# Substitutions in a nanobody designed against a bacterial PadR domain

The target is a bacterial transcription regulator PadR N-terminal domain-containing protein.

Target sequence: MKKPAAPLTPAVFHILLALADGPLHGYAIMQAVEESAGPTPPMGPGTIYGSLQRMEEAGLVKELPAPGDDRRRTFALQPAGRRALAGEAERLARLTALVRSKRLVPDEA

Starting nanobody, numbered sequentially along the chain: DVQLVESGGGSVQAGGSLRLSCAASGKTYSIYAMGWFRQAPGKEREGVAAGQWLSTGTYYADSVKGRFTVSLDNAENTVYLQMNSLKPEDTALYYCAAGRPYDIDSVTESYFDYWGQGTQVTVSS

Structure prediction before any mutation:
Amino acid sequence: MKKPAAPLTPAVFHILLALADGPLHGYAIMQAVEESAGPTPPMGPGTIYGSLQRMEEAGLVKELPAPGDDRRRTFALQPAGRRALAGEAERLARLTALVRSKRLVPDEA
Amino acid sequence: DVQLVESGGGSVQAGGSLRLSCAASGKTYSIYAMGWFRQAPGKEREGVAAGQWLSTGTYYADSVKGRFTVSLDNAENTVYLQMNSLKPEDTALYYCAAGRPYDIDSVTESYFDYWGQGTQVTVSS
Repeated sequence: MKKPAAPLTPAVFHILLALADGPLHGYAIMQAVEESAGPTPPMGPGTIYGSLQRMEEAGLVKELPAPGDDRRRTFALQPAGRRALAGEAERLARLTALVRSKRLVPDEA
Repeated sequence: DVQLVESGGGSVQAGGSLRLSCAASGKTYSIYAMGWFRQAPGKEREGVAAGQWLSTGTYYADSVKGRFTVSLDNAENTVYLQMNSLKPEDTALYYCAAGRPYDIDSVTESYFDYWGQGTQVTVSS
């Protein structure tokens, strides 16, 4: 049986999630990450941009040319990034199902 | 290339704690694994702990599990080793190491291409 990969960091996961619907520039990525990650753990620009640079080197995302006169760096999901997101999504779905089987989350009112 | 500089070593009494730091510089965004190795006098270098920049996976030698914690700070390009409940057997030269594989499964020396000079940890009984 294949050993499951370790979970992605929150920064990596939420960056991939933010880019799932199309390319974004760095500020928009930071906003999307803040919205989807919630309050814990907070992630600053250094963590987000550092993660983006490593993700680009690993082939998970790619920096695109800025449209028009926009000088902001824009990033897009690569096929390997989409696969990493899908794998993490599958892991999270399995954990959620397990938690619900323990009746720890109340039924909807 | 990548340069690694360890700090935080020193001498403590058994049962004490130390925190090692390793700052990475250079082309650091092409490395994905960080690890700690140690070598006691007259012994082979052994893996202690490792972590990863893109995932939360951490790995430990059996002899340090529950006592040592590896952590990574992406914003500072720094890896830490928190060493608690230190024993005389932990006395060694501790090396920081960095590697290119981003999907490691252990503290295996072959995963690591870049090495620091080491920082001495001495635990007296």

Every structure and effect described here comes from computational prediction, not from measurement.

## 1. L54->N

The substitution L54->N, in the binder's CDR2, is predicted to impair binding. In the starting design, L54 rests against target V12 while its backbone hydrogen-bonds to the backbone of target T9. With asparagine, the calculation cannot place the nanobody reliably, so there are no new contacts to read. A polar amide is probably a poor replacement for leucine beside a valine. The starting sequence remains the working design.

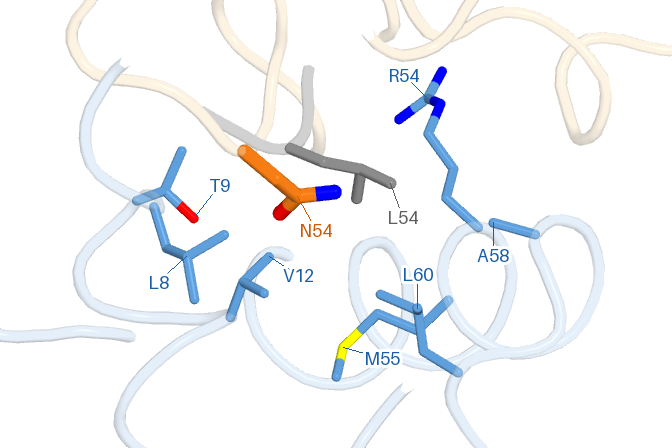
Binder L54->N laid onto the earlier pose near target T9, V12 and M55, with the old side chain gray, the new one orange and target residues blue. Dashes in these pictures mark polar contacts in a single prediction; the description keeps to bonds found in a majority of the models.

## 2. L54->Y

Tyrosine at the same position, L54->Y, also underperforms in silico. Again no dependable arrangement of the complex emerges. Tyrosine offers plenty of nonpolar surface, but it is long, flat and tipped with a hydroxyl. Taken with the asparagine result, this suggests that the site beside target V12 suits a compact aliphatic side chain. L54 stays.

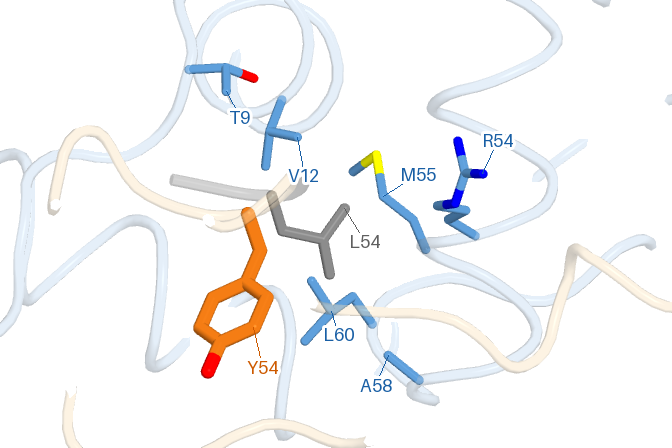
Binder L54->Y laid onto the earlier pose, with target T9, V12, M55 and L60.

## 3. Q52->I

Predicted affinity decreases with Q52->I, also in CDR2. The glutamine only grazes target A6, yet replacing it leaves the docking uncertain. So marginal a contact does not explain the result. Isoleucine branches close to the backbone and might disturb the loop that presents binder residues 53 to 56, but that is conjecture. Q52 is retained.

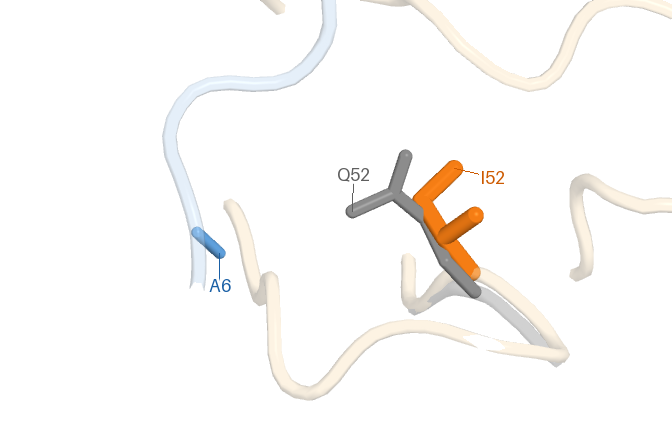
Binder Q52->I beside target A6.

## 4. D103->Q

In CDR3, D103->Q is disfavored by the calculation. The aspartate makes only glancing contact with target A5, and the glutamine variant has no well-defined position on the target. The substitution removes a negative charge and lengthens the side chain, but the contacts do not show why either should matter. The working design is unchanged.

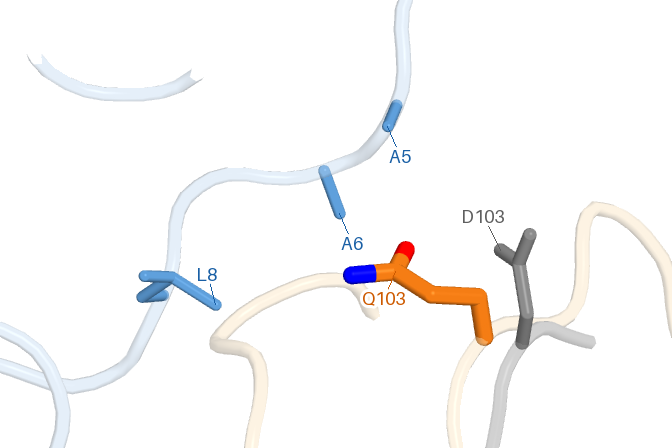
Binder D103->Q near target A5, A6 and L8.

## 5. W53->F

Changing the CDR2 tryptophan, W53->F, is predicted to improve binding. Both side chains lie against target R54, a helical residue that also hydrogen-bonds to the backbones of binder T28 and I31 and to framework N77. Aromatic rings are good partners for arginine, offering a flat face to its aliphatic stem or its charged tip. Since the partner is unchanged, the inference is that the smaller ring fits this busy spot more comfortably. F53 enters the working design.

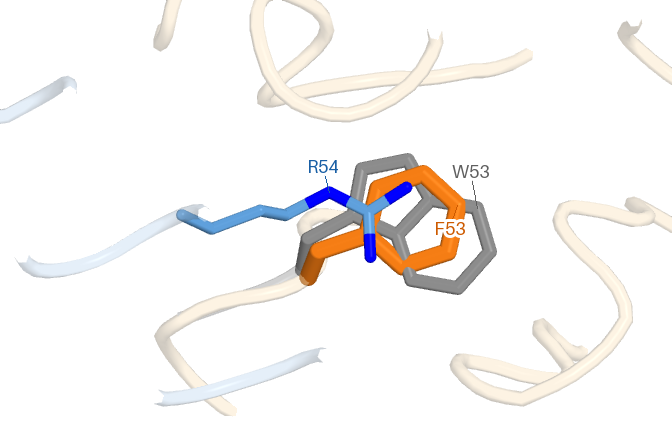
Binder W53->F next to target R54.

## 6. F53->L

The next candidate, F53->L, underperforms in silico by a wide margin. Phenylalanine sits against target R54, whereas the leucine variant cannot be docked with any certainty. Leucine is hydrophobic too, but has no aromatic face to offer an arginine. The gain from tryptophan to phenylalanine therefore seems to depend on keeping a ring as well as reducing size. F53 stays.

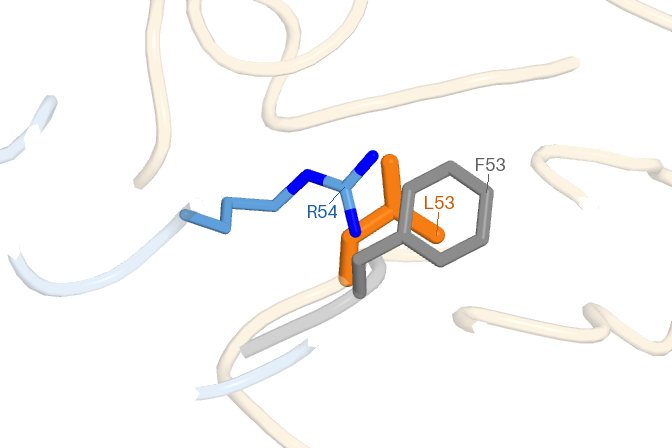
Binder F53->L alongside target R54.

## 7. Y102->I

Predicted affinity increases sharply with Y102->I in CDR3. The tyrosine touches target A58 in the starting design, but in the working design, which now carries F53, it has no consistent partner. Isoleucine restores contact with that helical alanine. An alanine side chain is just a methyl group, and a compact hydrophobic residue plausibly settles against it more easily than a long phenolic ring. I102 is carried forward with F53.

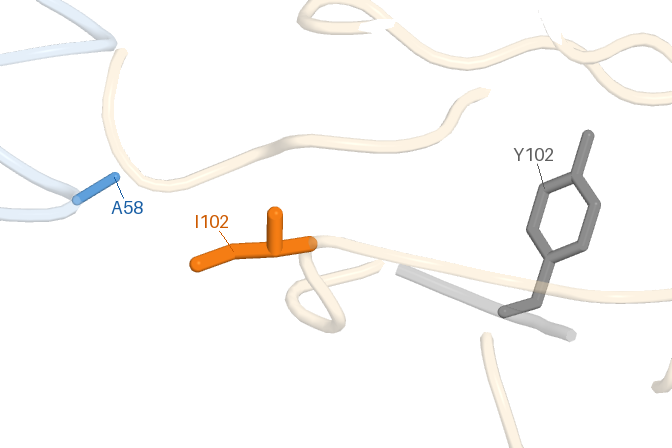
Binder Y102->I at target A58, with the old binder laid onto the new pose.

## 8. Y29->S

Moving to CDR1, Y29->S is expected to hurt binding. The tyrosine lies across target G50, Q53 and R54, about one turn of helix, while serine reaches only Q53. Glycine leaves an open patch on a helix that a broad ring can cover. Losing that coverage, along with the contact to target R54, is the likely cost. The working design keeps Y29.

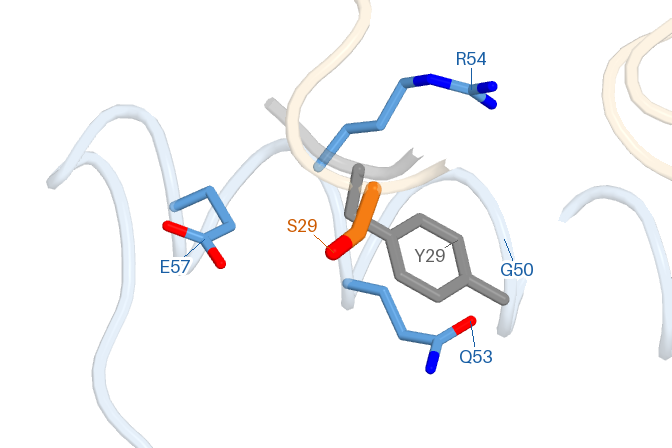
Binder Y29->S beside target G50, Q53, R54 and E57.

## 9. S55->F

The calculation strongly disfavors S55->F in CDR2. Serine contacts A6 in the target's N-terminal loop, and phenylalanine keeps that contact while also reaching target L8. Elsewhere, however, binder Y32 stops resting against target R54. One reading is that making room for the ring shifts the nanobody, so that an extra contact with the loop is paid for at the helix. The candidate is set aside.

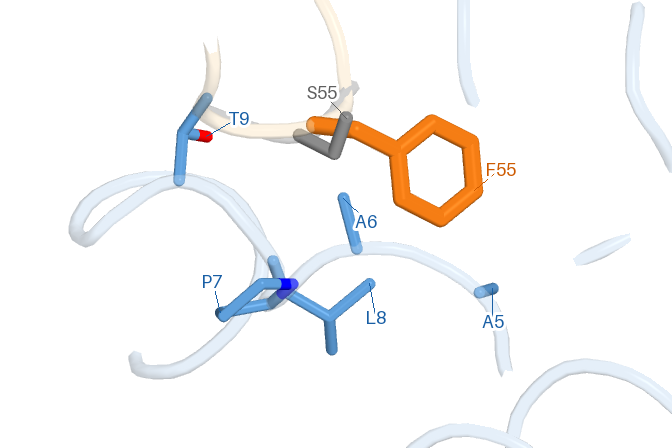
Binder S55->F along the target segment from A5 to T9.

## 10. F53->Y

Adding a hydroxyl through F53->Y is predicted to impair binding severely. The ring that lies against target R54 is still present, but the complex no longer has a trustworthy predicted geometry. Aromatic character alone is evidently insufficient. The hydroxyl may point into a space where it clashes or lacks a hydrogen-bonding partner, although no contact confirms this. F53 is retained.

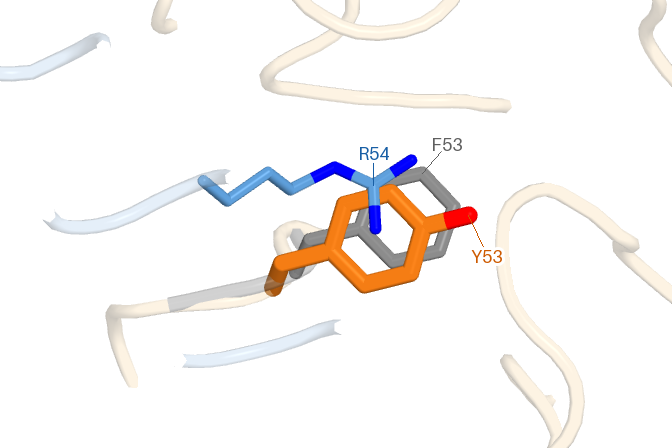
Binder F53->Y laid onto the earlier pose beside target R54.

## 11. Y29->F

Removing a hydroxyl through Y29->F causes a large decrease in predicted affinity. Phenylalanine should be able to cover target G50, Q53 and R54 much as tyrosine does, yet the calculation fails to settle on a placement. Y29 hydrogen-bonds to target Q53 in the starting design, but that bond is absent from the working design, so the contacts do not explain the loss. With serine also disfavored, both ring and hydroxyl appear to matter. Y29 stays.

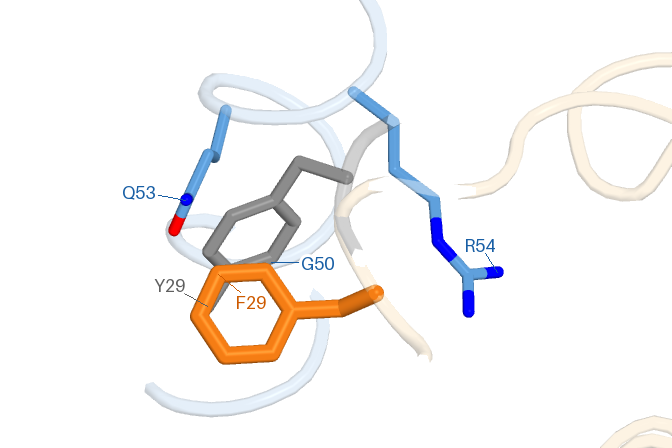
Binder Y29->F near target G50, Q53 and R54.

## 12. Y32->R

Another CDR1 substitution, Y32->R, underperforms in silico. The tyrosine leans on target R54 and A58 and hydrogen-bonds to the backbone of A58. Arginine retains only the packing against A58. A flexible chain probably cannot reproduce the combined packing and hydrogen bonding of the rigid phenol, and it also brings a positive charge close to target R54. The substitution is not kept.

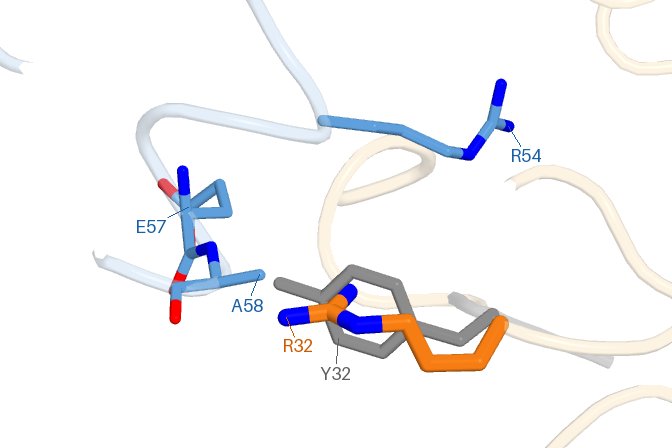
Binder Y32->R among target R54, E57 and A58.

## 13. S55->T

Back in CDR2, S55->T is expected to help binding. Threonine contacts target A6, just as serine does, so no new partner accounts for the gain. Its extra methyl group may fill the space a little better, or its branching may steady the loop between binder L54 and T56, both of which form backbone hydrogen bonds with the target. Given the phenylalanine result, the position seems to accept only modest added bulk. T55 joins F53 and I102 in the working design.

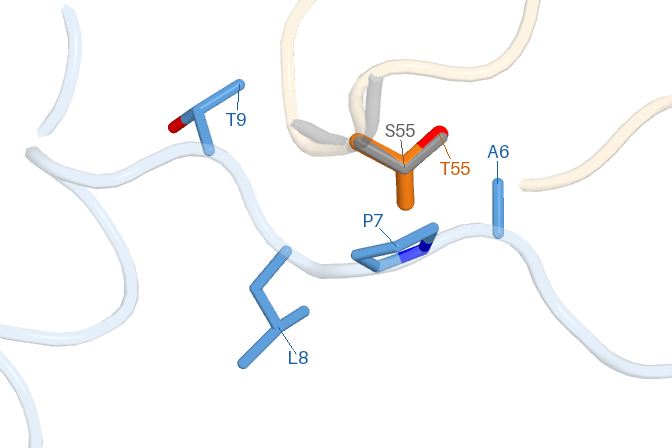
Binder S55->T beside target A6, P7, L8 and T9.

## 14. Q52->L

Predicted affinity is essentially unchanged by Q52->L. In the current working design, neither glutamine nor leucine makes lasting contact with the target, which fits a neutral result. The earlier isoleucine penalty is thus unlikely to reflect hydrophobicity alone and may come from its branching, though the two candidates are built on different backgrounds. With nothing gained, Q52 remains.

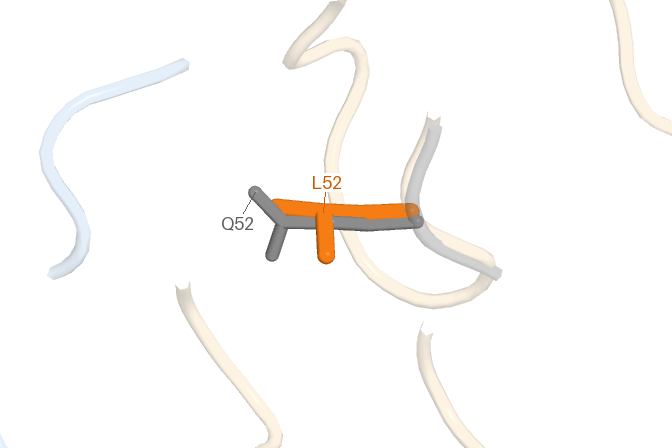
Binder Q52->L, with no target residue close enough to be drawn.

## 15. Y32->W

Enlarging the CDR1 ring with Y32->W is expected to hurt binding substantially. At this stage the tyrosine contacts target R54 and A58 and hydrogen-bonds to the backbone of each. Tryptophan touches only A58 and makes neither bond. Binder I102 also loses its contact with target A58, while framework N74 gains one with target G50, suggesting that the bulkier ring shifts the nanobody along the helix. Like arginine, tryptophan fails to reproduce the tyrosine's hydrogen bonding, and Y32 stays.

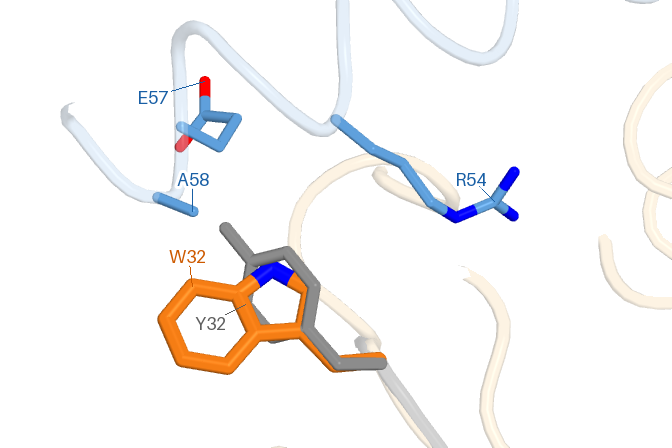
Binder Y32->W near target R54, E57 and A58.

## 16. F53->W

Restoring the original residue, F53->W, is disfavored by the calculation. Either ring still rests against target R54, so the difference is presumably one of fit. This agrees with the earlier comparison of the two residues and shows that the predicted preference for phenylalanine persists with I102 and T55 present. The working design keeps F53.

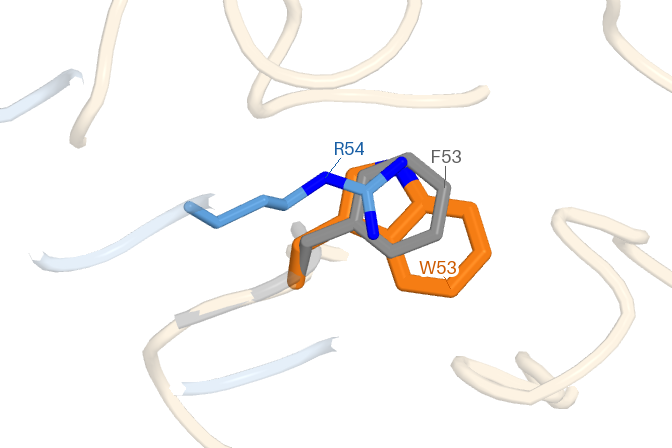
Binder F53->W against target R54.

## 17. L54->Y

Tried again on the current working design, L54->Y is predicted to impair binding greatly. Leucine still contacts target V12 and pairs its backbone with target T9, while the tyrosine variant once more yields no reliable complex. The substitutions adopted since the first attempt have apparently not made this site any more accommodating to a large ring with a polar tip. L54 is retained.

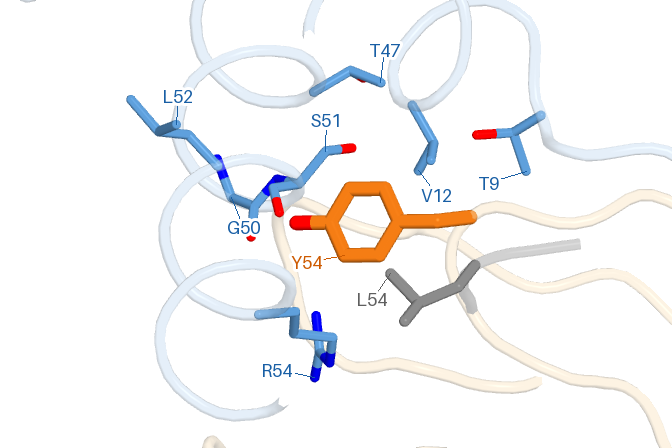
Binder L54->Y laid onto the earlier pose near target T9, V12, S51 and R54.

## The resulting design

The best design comes from candidate 13 and combines W53->F, S55->T and Y102->I. It far outperforms the starting nanobody in silico, although its predicted interface is only moderately confident.

Final sequence: DVQLVESGGGSVQAGGSLRLSCAASGKTYSIYAMGWFRQAPGKEREGVAAGQFLTTGTYYADSVKGRFTVSLDNAENTVYLQMNSLKPEDTALYYCAAGRPIDIDSVTESYFDYWGQGTQVTVSS

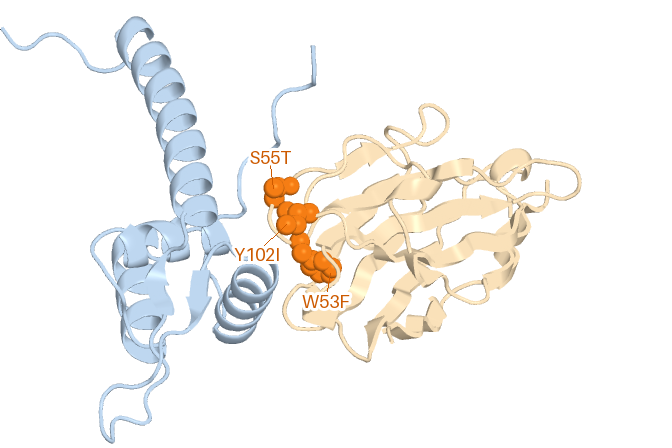
The whole final complex, with the target pale blue, the binder pale orange and the side chains that differ from the start shown as orange spheres.

## What the predictions favor against this target

The modelled interface centers on the target helix carrying R54. That arginine hydrogen-bonds to the backbones of binder T28 and I31 and to framework N74 and N77, and it is flanked by binder Y29, Y32 and F53. The predictions favor a specific aromatic at each of those three positions: tyrosine at 29 to span target G50, Q53 and R54, tyrosine at 32 to combine packing with hydrogen bonds to the target backbone, and phenylalanine at 53. Beside target A58, they strongly favor the compact, hydrophobic isoleucine over tyrosine at binder position 102.

The second anchor is the target's N-terminal loop, where binder L54 and T56 make backbone hydrogen bonds to target T9 and P7, respectively. Here the calculation prefers leucine at 54, against target V12, and a small side chain at 55, against target A6, with threonine the best of those tried.

The predictions argue against polar or bulky replacements at binder position 54, a large ring at 55, and arginine or tryptophan at 32. They also warn against treating aromatics as interchangeable, since both removing the hydroxyl at 29 and adding one at 53 carry large predicted penalties. Even peripheral binder residues call for care, as Q52->I and D103->Q are disfavored despite the original side chains making almost no contact with the target.